Biochemist: The target is a Streptomyces protein of the pyridoxamine 5'-phosphate oxidase family, and the binder is an 88-residue helical minibinder.

Target sequence: MFQNDAFRALDRQECMRLLAKVPVGRVVYTRQALPAVLPVNFSLDADASVLLCTSPGSDLVRAIDGVVIAFEADEFDAASRSGWSVVVTGRATEVTDPAEHERLLQSGPSSWMPLRDAVFVRIESEMVTGRELRGTPGAR

Starting design: SMVKEVKEKFKGLDEKDQKHMLKAYESELYRVELEIEDLEDELENDDDLSDEEREDIEFIIAFLKVVKGEVEEIIKLMREVLEEQANQ

Here is the predicted structure of the unmutated complex.
């Protein structure tokens, strides 16, 4: 049984620290007037924006370029009965600057499948919210 | 507080961006609801789960229900702001 007071709301800096710990999250967007959820590899850029990659001409890029969307990541630890969830909401924009695209090819996120002509999308971290439950292993 | 910070940020957006932000949160609510539903189906339908596995899934569901409640509060707040603006 969990008490709601045990779940701690996270500030922006704490959310960003937690996001840096996992390589996969999910984009939550609207496709053809219906909600869609797509798991993606991601990384954080120096300005705390979320970077993800996808294939060229995919329905994802067309659906989200220039649009405010949500991105979510989480982690649960069964041994300590702890976990966190962070939502980033902001405008998604395709990365089109050639120098920036080349940088991301070298050191940015990659999909779980290799993409020959990867396309990168940046989600501005305009609004970031999160919750954490800190556990203690073996504690009662 | 996070709710207060969300409200102030939301009020600072123009109406087009406010509607897009609300839609993004509505989509996040869908995601959380779907994940809870999938986990509840696993508890109901997977006869091979150990007691530990069941407890782990129940923990995740409980956490996600807290997240769902927070997303619902944010959506309610956004809708109230938009309604207030429309009545002025």

What is the site like?

Structural biologist: It consists mostly of beta strands, with hydrophobic side chains lying among charged ones. All three binder helices reach it. The structures and the changes in binding we discuss are predictions, not measurements.

Biochemist: The first step is E52R, in the binder's third helix. What happens?

Structural biologist: The predicted effect is neutral. E52 has no consistent partner, and arginine only grazes target A79, so the charge reversal has little to act on. The starting sequence remains the working design.

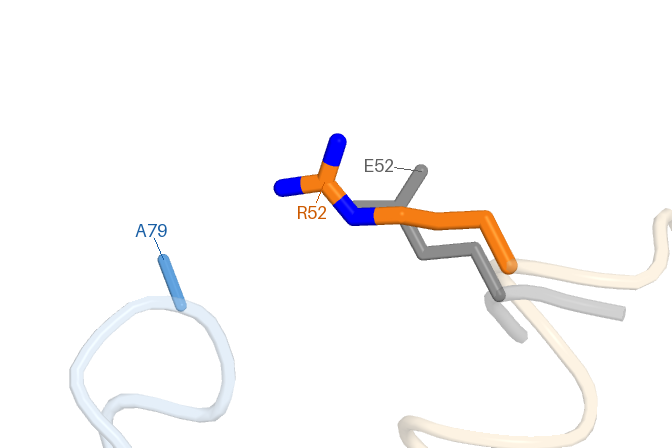
E52R is shown near target A79, with the old side chain gray, the new one orange and target residues blue. Each close-up shows one of several predicted models, with close polar atoms joined by dashes; the text follows the consensus of the predictions, so the two can differ.

Biochemist: What about E70D, in the same helix?

Structural biologist: It is predicted to bind more tightly. Both acids form a salt bridge with target R131, but with aspartate, binder V66 also rests against that arginine. The shorter side chain may draw the surfaces together, although contacts elsewhere on the helix are both gained and lost. E70D enters the working design.

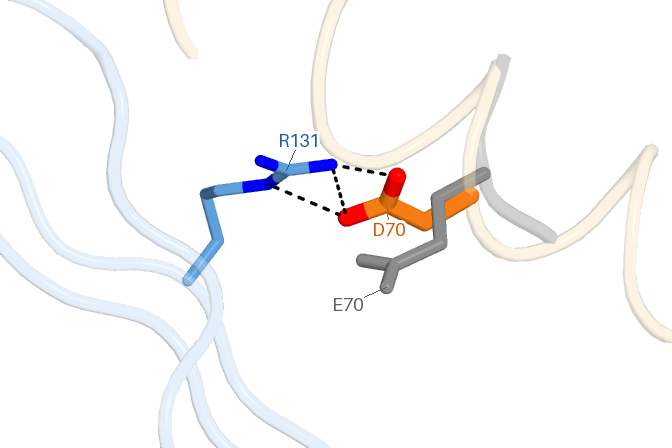
E70D is shown with target R131.

Biochemist: And R31T, in the second helix?

Structural biologist: The predicted effect is strongly negative. R31 lies across target R26, V28 and V37 and forms a salt bridge with target E72. Short, uncharged threonine keeps only V37. Losing both reach and charge probably explains the drop, and R31 stays.

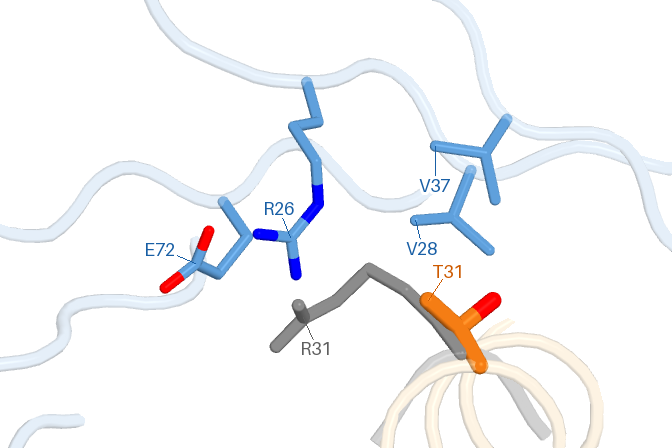
R31T is shown with target R26, V28, V37 and E72.

Biochemist: How does E28D fare, also in the second helix?

Structural biologist: Predicted binding is essentially unchanged. E28 sits against target E72 and V87, whereas aspartate only brushes them and target V28. Binder S27 gains a hydrogen bond to target T30, which may compensate. The edit is not kept.

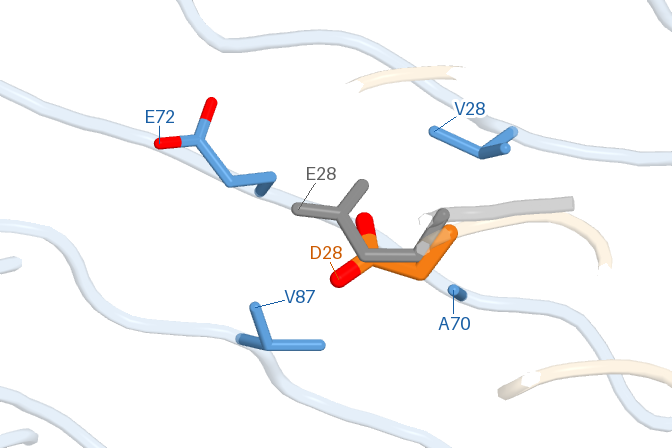
E28D is shown with target V28, A70, E72 and V87.

Biochemist: Suppose E28Q comes together with A62S, in the third helix.

Structural biologist: That pair underperforms badly in silico. E28 normally meets target E72 and V87, while A62 has no regular partner in the working design. The edited binder cannot be placed reliably, so there are no new contacts to interpret and neither edit can be singled out. Both are dropped.

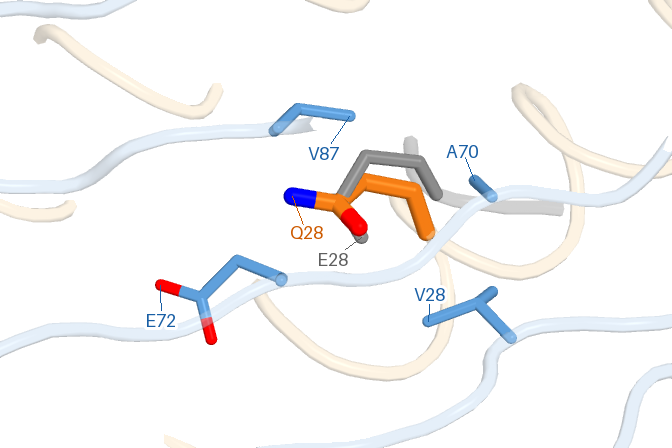
E28Q is shown with target V28, A70, E72 and V87.

Biochemist: Next is V3A in the first helix, with E35R in the second.

Structural biologist: Together they outperform the working design in silico. Binder E35 sits near target D74, acid facing acid, and arginine turns that likely repulsion into a salt bridge. Binder position 3 makes no lasting contact with either side chain. The new bridge is the natural explanation, though the edits are not separated. Both carry forward.

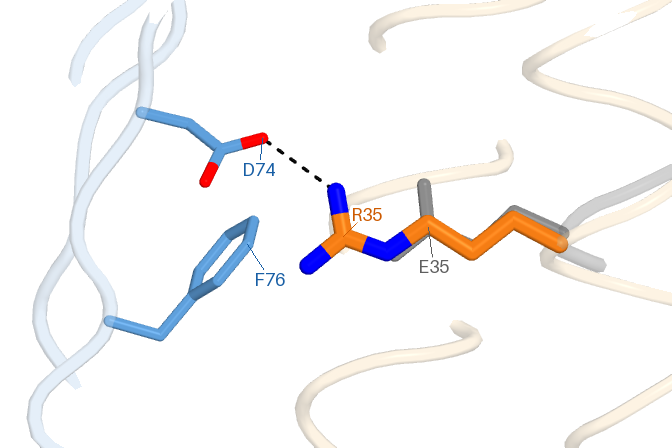
E35R is shown with target D74 and F76.

Biochemist: What of K9Q in the first helix, with L13M in the following loop?

Structural biologist: This design is predicted to bind more weakly. K9 only skims target E126 and M127, while glutamine hydrogen-bonds to the E126 backbone and leans on M127. However, L13 rests on target E126, and methionine gives that up for a glancing touch on M127. Binder Y25 also loses target V87. Those losses may outweigh the hydrogen bond, and neither edit is retained.

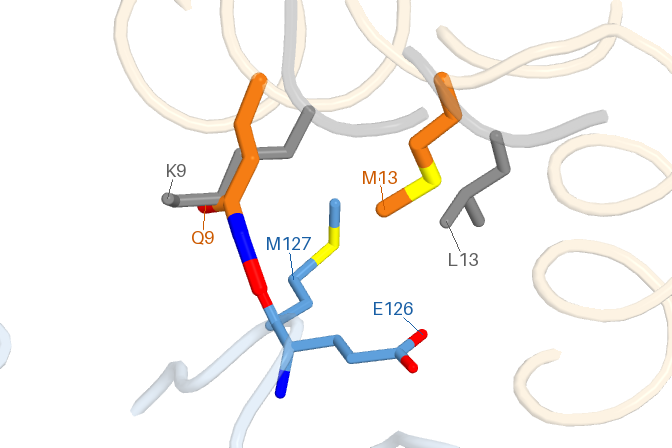
K9Q and L13M are shown with target E126 and M127.

Biochemist: And R31T combined with R35D?

Structural biologist: It is predicted to bind much more weakly. Threonine again keeps only target V37. Aspartate at binder position 35 trades the salt bridge with target D74 for one with target R26, which does not rescue the design. Since R31T was already very costly alone, the contribution of R35D is unclear. Both arginines stay.

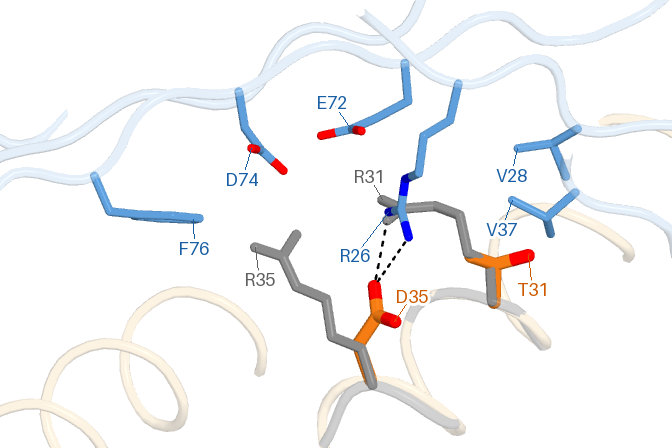
R31T and R35D are shown with target R26, V28, V37, E72, D74 and F76.

Biochemist: What does K9F do by itself?

Structural biologist: The predicted effect is positive. Where lysine makes only light contact, phenylalanine settles against target E126 and M127. A broad nonpolar ring plausibly suits the methionine and the glutamate's carbon chain, even though the binder's second helix sheds some contacts. K9F joins the working design.

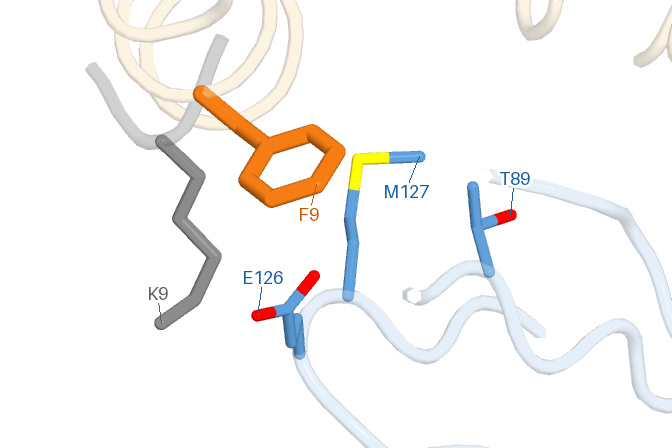
K9F is shown with target T89, E126 and M127.

Biochemist: Then E52Y with I74L, both in the third helix?

Structural biologist: They make no appreciable difference in silico. In the current model E52 forms a salt bridge with target R140, which tyrosine merely grazes. Leucine loses the faint contact of I74 with target T129. Neither interaction appears essential, and the working design stands.

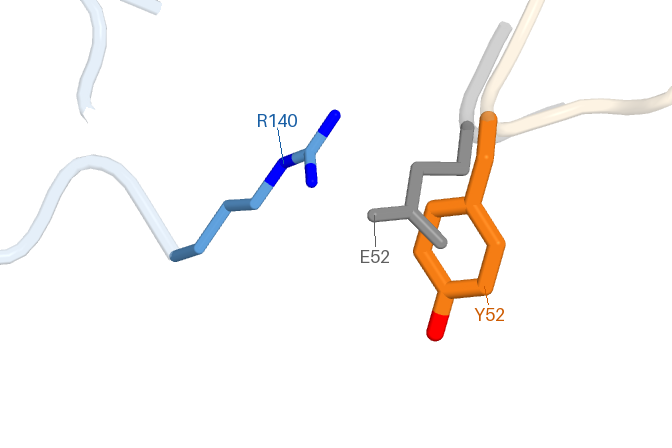
E52Y is shown with target R140.

Biochemist: How about E55W, along the same helix?

Structural biologist: It is predicted to bind about as tightly. The salt bridge with target R81 gives way to tryptophan lying against that residue. Aromatic rings can pair well with arginine, so this may be an even exchange. E55 stays.

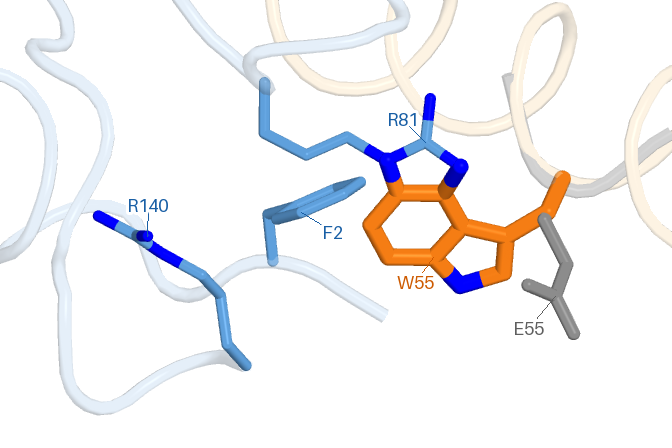
E55W is shown with target F2, R81 and R140.

Biochemist: What follows from F9D with A24V, in the first and second helices?

Structural biologist: A large negative effect is predicted. Aspartate keeps target M127 but loses E126, and it puts a negative charge where the ring sat beside that acid. Valine keeps the contact of A24 with target I69 and adds target A70, yet nearby binder E28 loses target V28 and E72. Either the charge or the extra bulk could be responsible, and both edits are discarded.

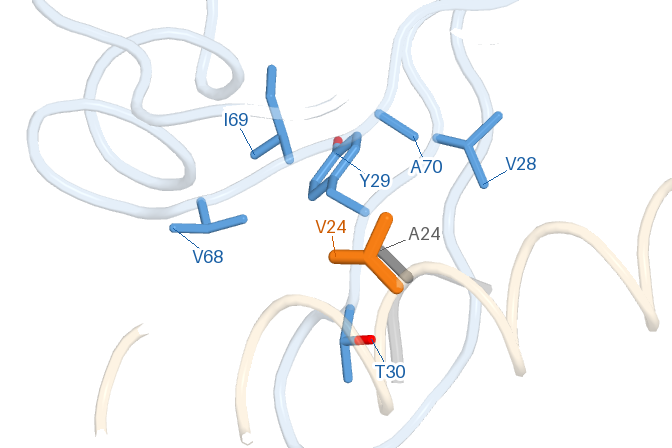
A24V is shown with target V28, Y29, T30, V68, I69 and A70.

Biochemist: And Y30S in the second helix, with A62V in the third?

Structural biologist: The pair performs on a par with the working design in silico. Serine gives up the contact of Y30 with target P35. Valine nestles against target F2 and F7, where alanine only just reaches F7. A loss and a gain may cancel, or both may be minor. Neither is adopted.

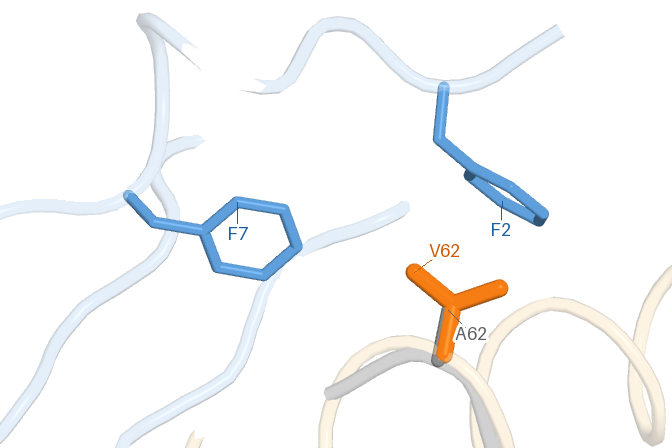
A62V is shown with target F2 and F7.

Biochemist: What does F59R do in the third helix?

Structural biologist: Predicted binding hardly moves. F59 rests against target R81. Arginine does too, and adds hydrogen bonds to the backbone of target R81 and R134, but it brings two positive charges together. Repulsion may offset the new bonds, and F59 remains.

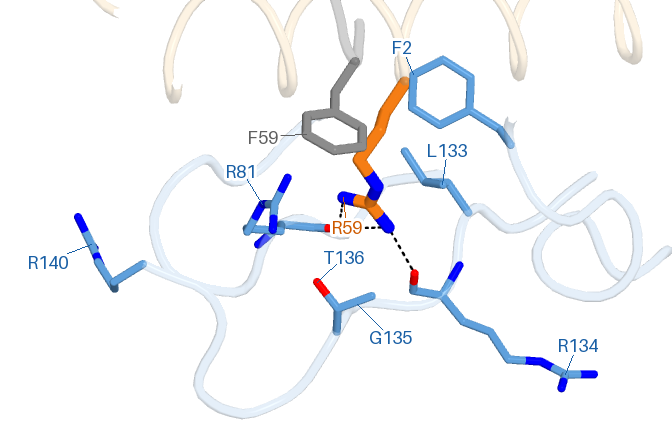
F59R is shown with target F2, R81, L133, R134, G135, T136 and R140.

Biochemist: And the charge reversal D56R, a turn away?

Structural biologist: The predicted effect is again neutral. Both side chains touch target A78, but arginine loses the salt bridge with target R81. Binder E55 also pairs with R81 in the working design, which may make this bridge dispensable. D56 stays.

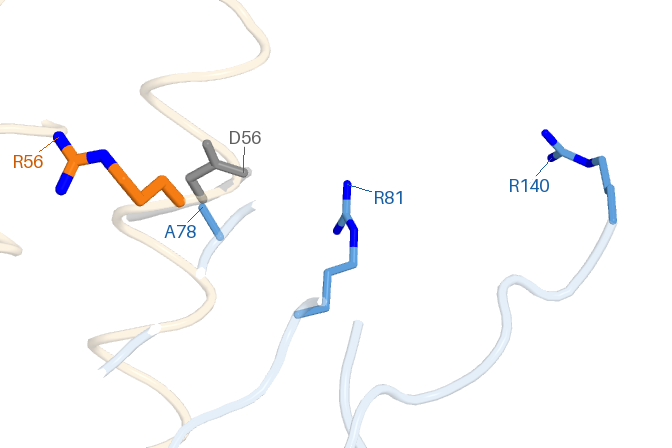
D56R is shown with target A78, R81 and R140.

Biochemist: What about F63Y, also in the third helix?

Structural biologist: It is predicted to bind much as before. F63 sits among target F7, F76, G83, W84, R131, E132 and L133. Tyrosine keeps most of these, loses G83 and W84, and hydrogen-bonds to the backbone of target S85 and R131. Those bonds may only repay the cost of taking a hydroxyl out of water. F63 is retained.

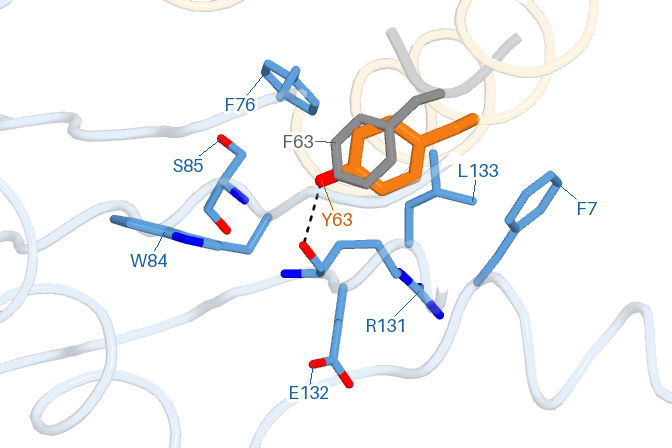
F63Y is shown with target F7, F76, W84, S85, R131, E132 and L133.

Biochemist: Which design comes out best overall?

Structural biologist: The one carrying V3A, K9F, E35R and E70D. It is predicted to bind far more tightly than the start, and its interface is modelled with confidence.

Final design: SMAKEVKEFFKGLDEKDQKHMLKAYESELYRVELRIEDLEDELENDDDLSDEEREDIEFIIAFLKVVKGDVEEIIKLMREVLEEQANQ

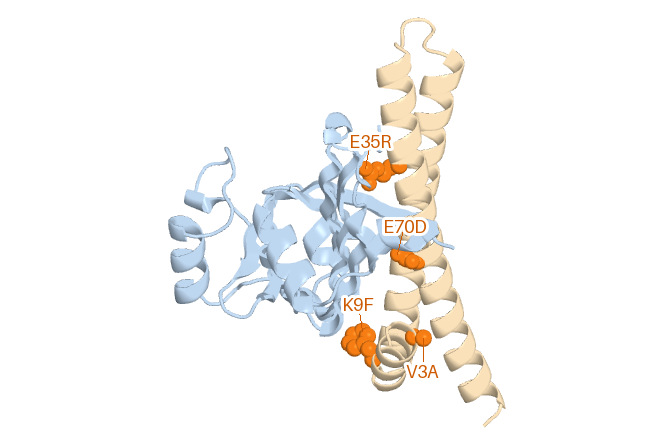
The whole final complex is shown with the target pale blue, the binder pale orange and side chains that differ from the start as orange spheres.

Biochemist: So what does this target want from a binder?

Structural biologist: The predictions favor long, positive side chains facing target E72 and D74. Binder R31 has the clearest support, while R35 is supported as part of a pair of edits. They also favor phenylalanine over lysine at binder position 9, against target E126 and M127, and aspartate over glutamate at position 70, beside target R131.

Binder F63 occupies a largely hydrophobic pocket that accepts tyrosine too. Binder D17, M21 and Y25 meet the strands around target V68, T89 and R91, though their importance is untested. The binder's positions 52, 55, 56 and 59, toward target R81 and R140, tolerate quite different side chains without predicted gain.

Above all, the predictions argue against a short, neutral residue at binder position 31. They also caution against an acid at 35 and against the pairs E28Q with A62S, K9Q with L13M, and F9D with A24V, although the blame within each pair is unresolved.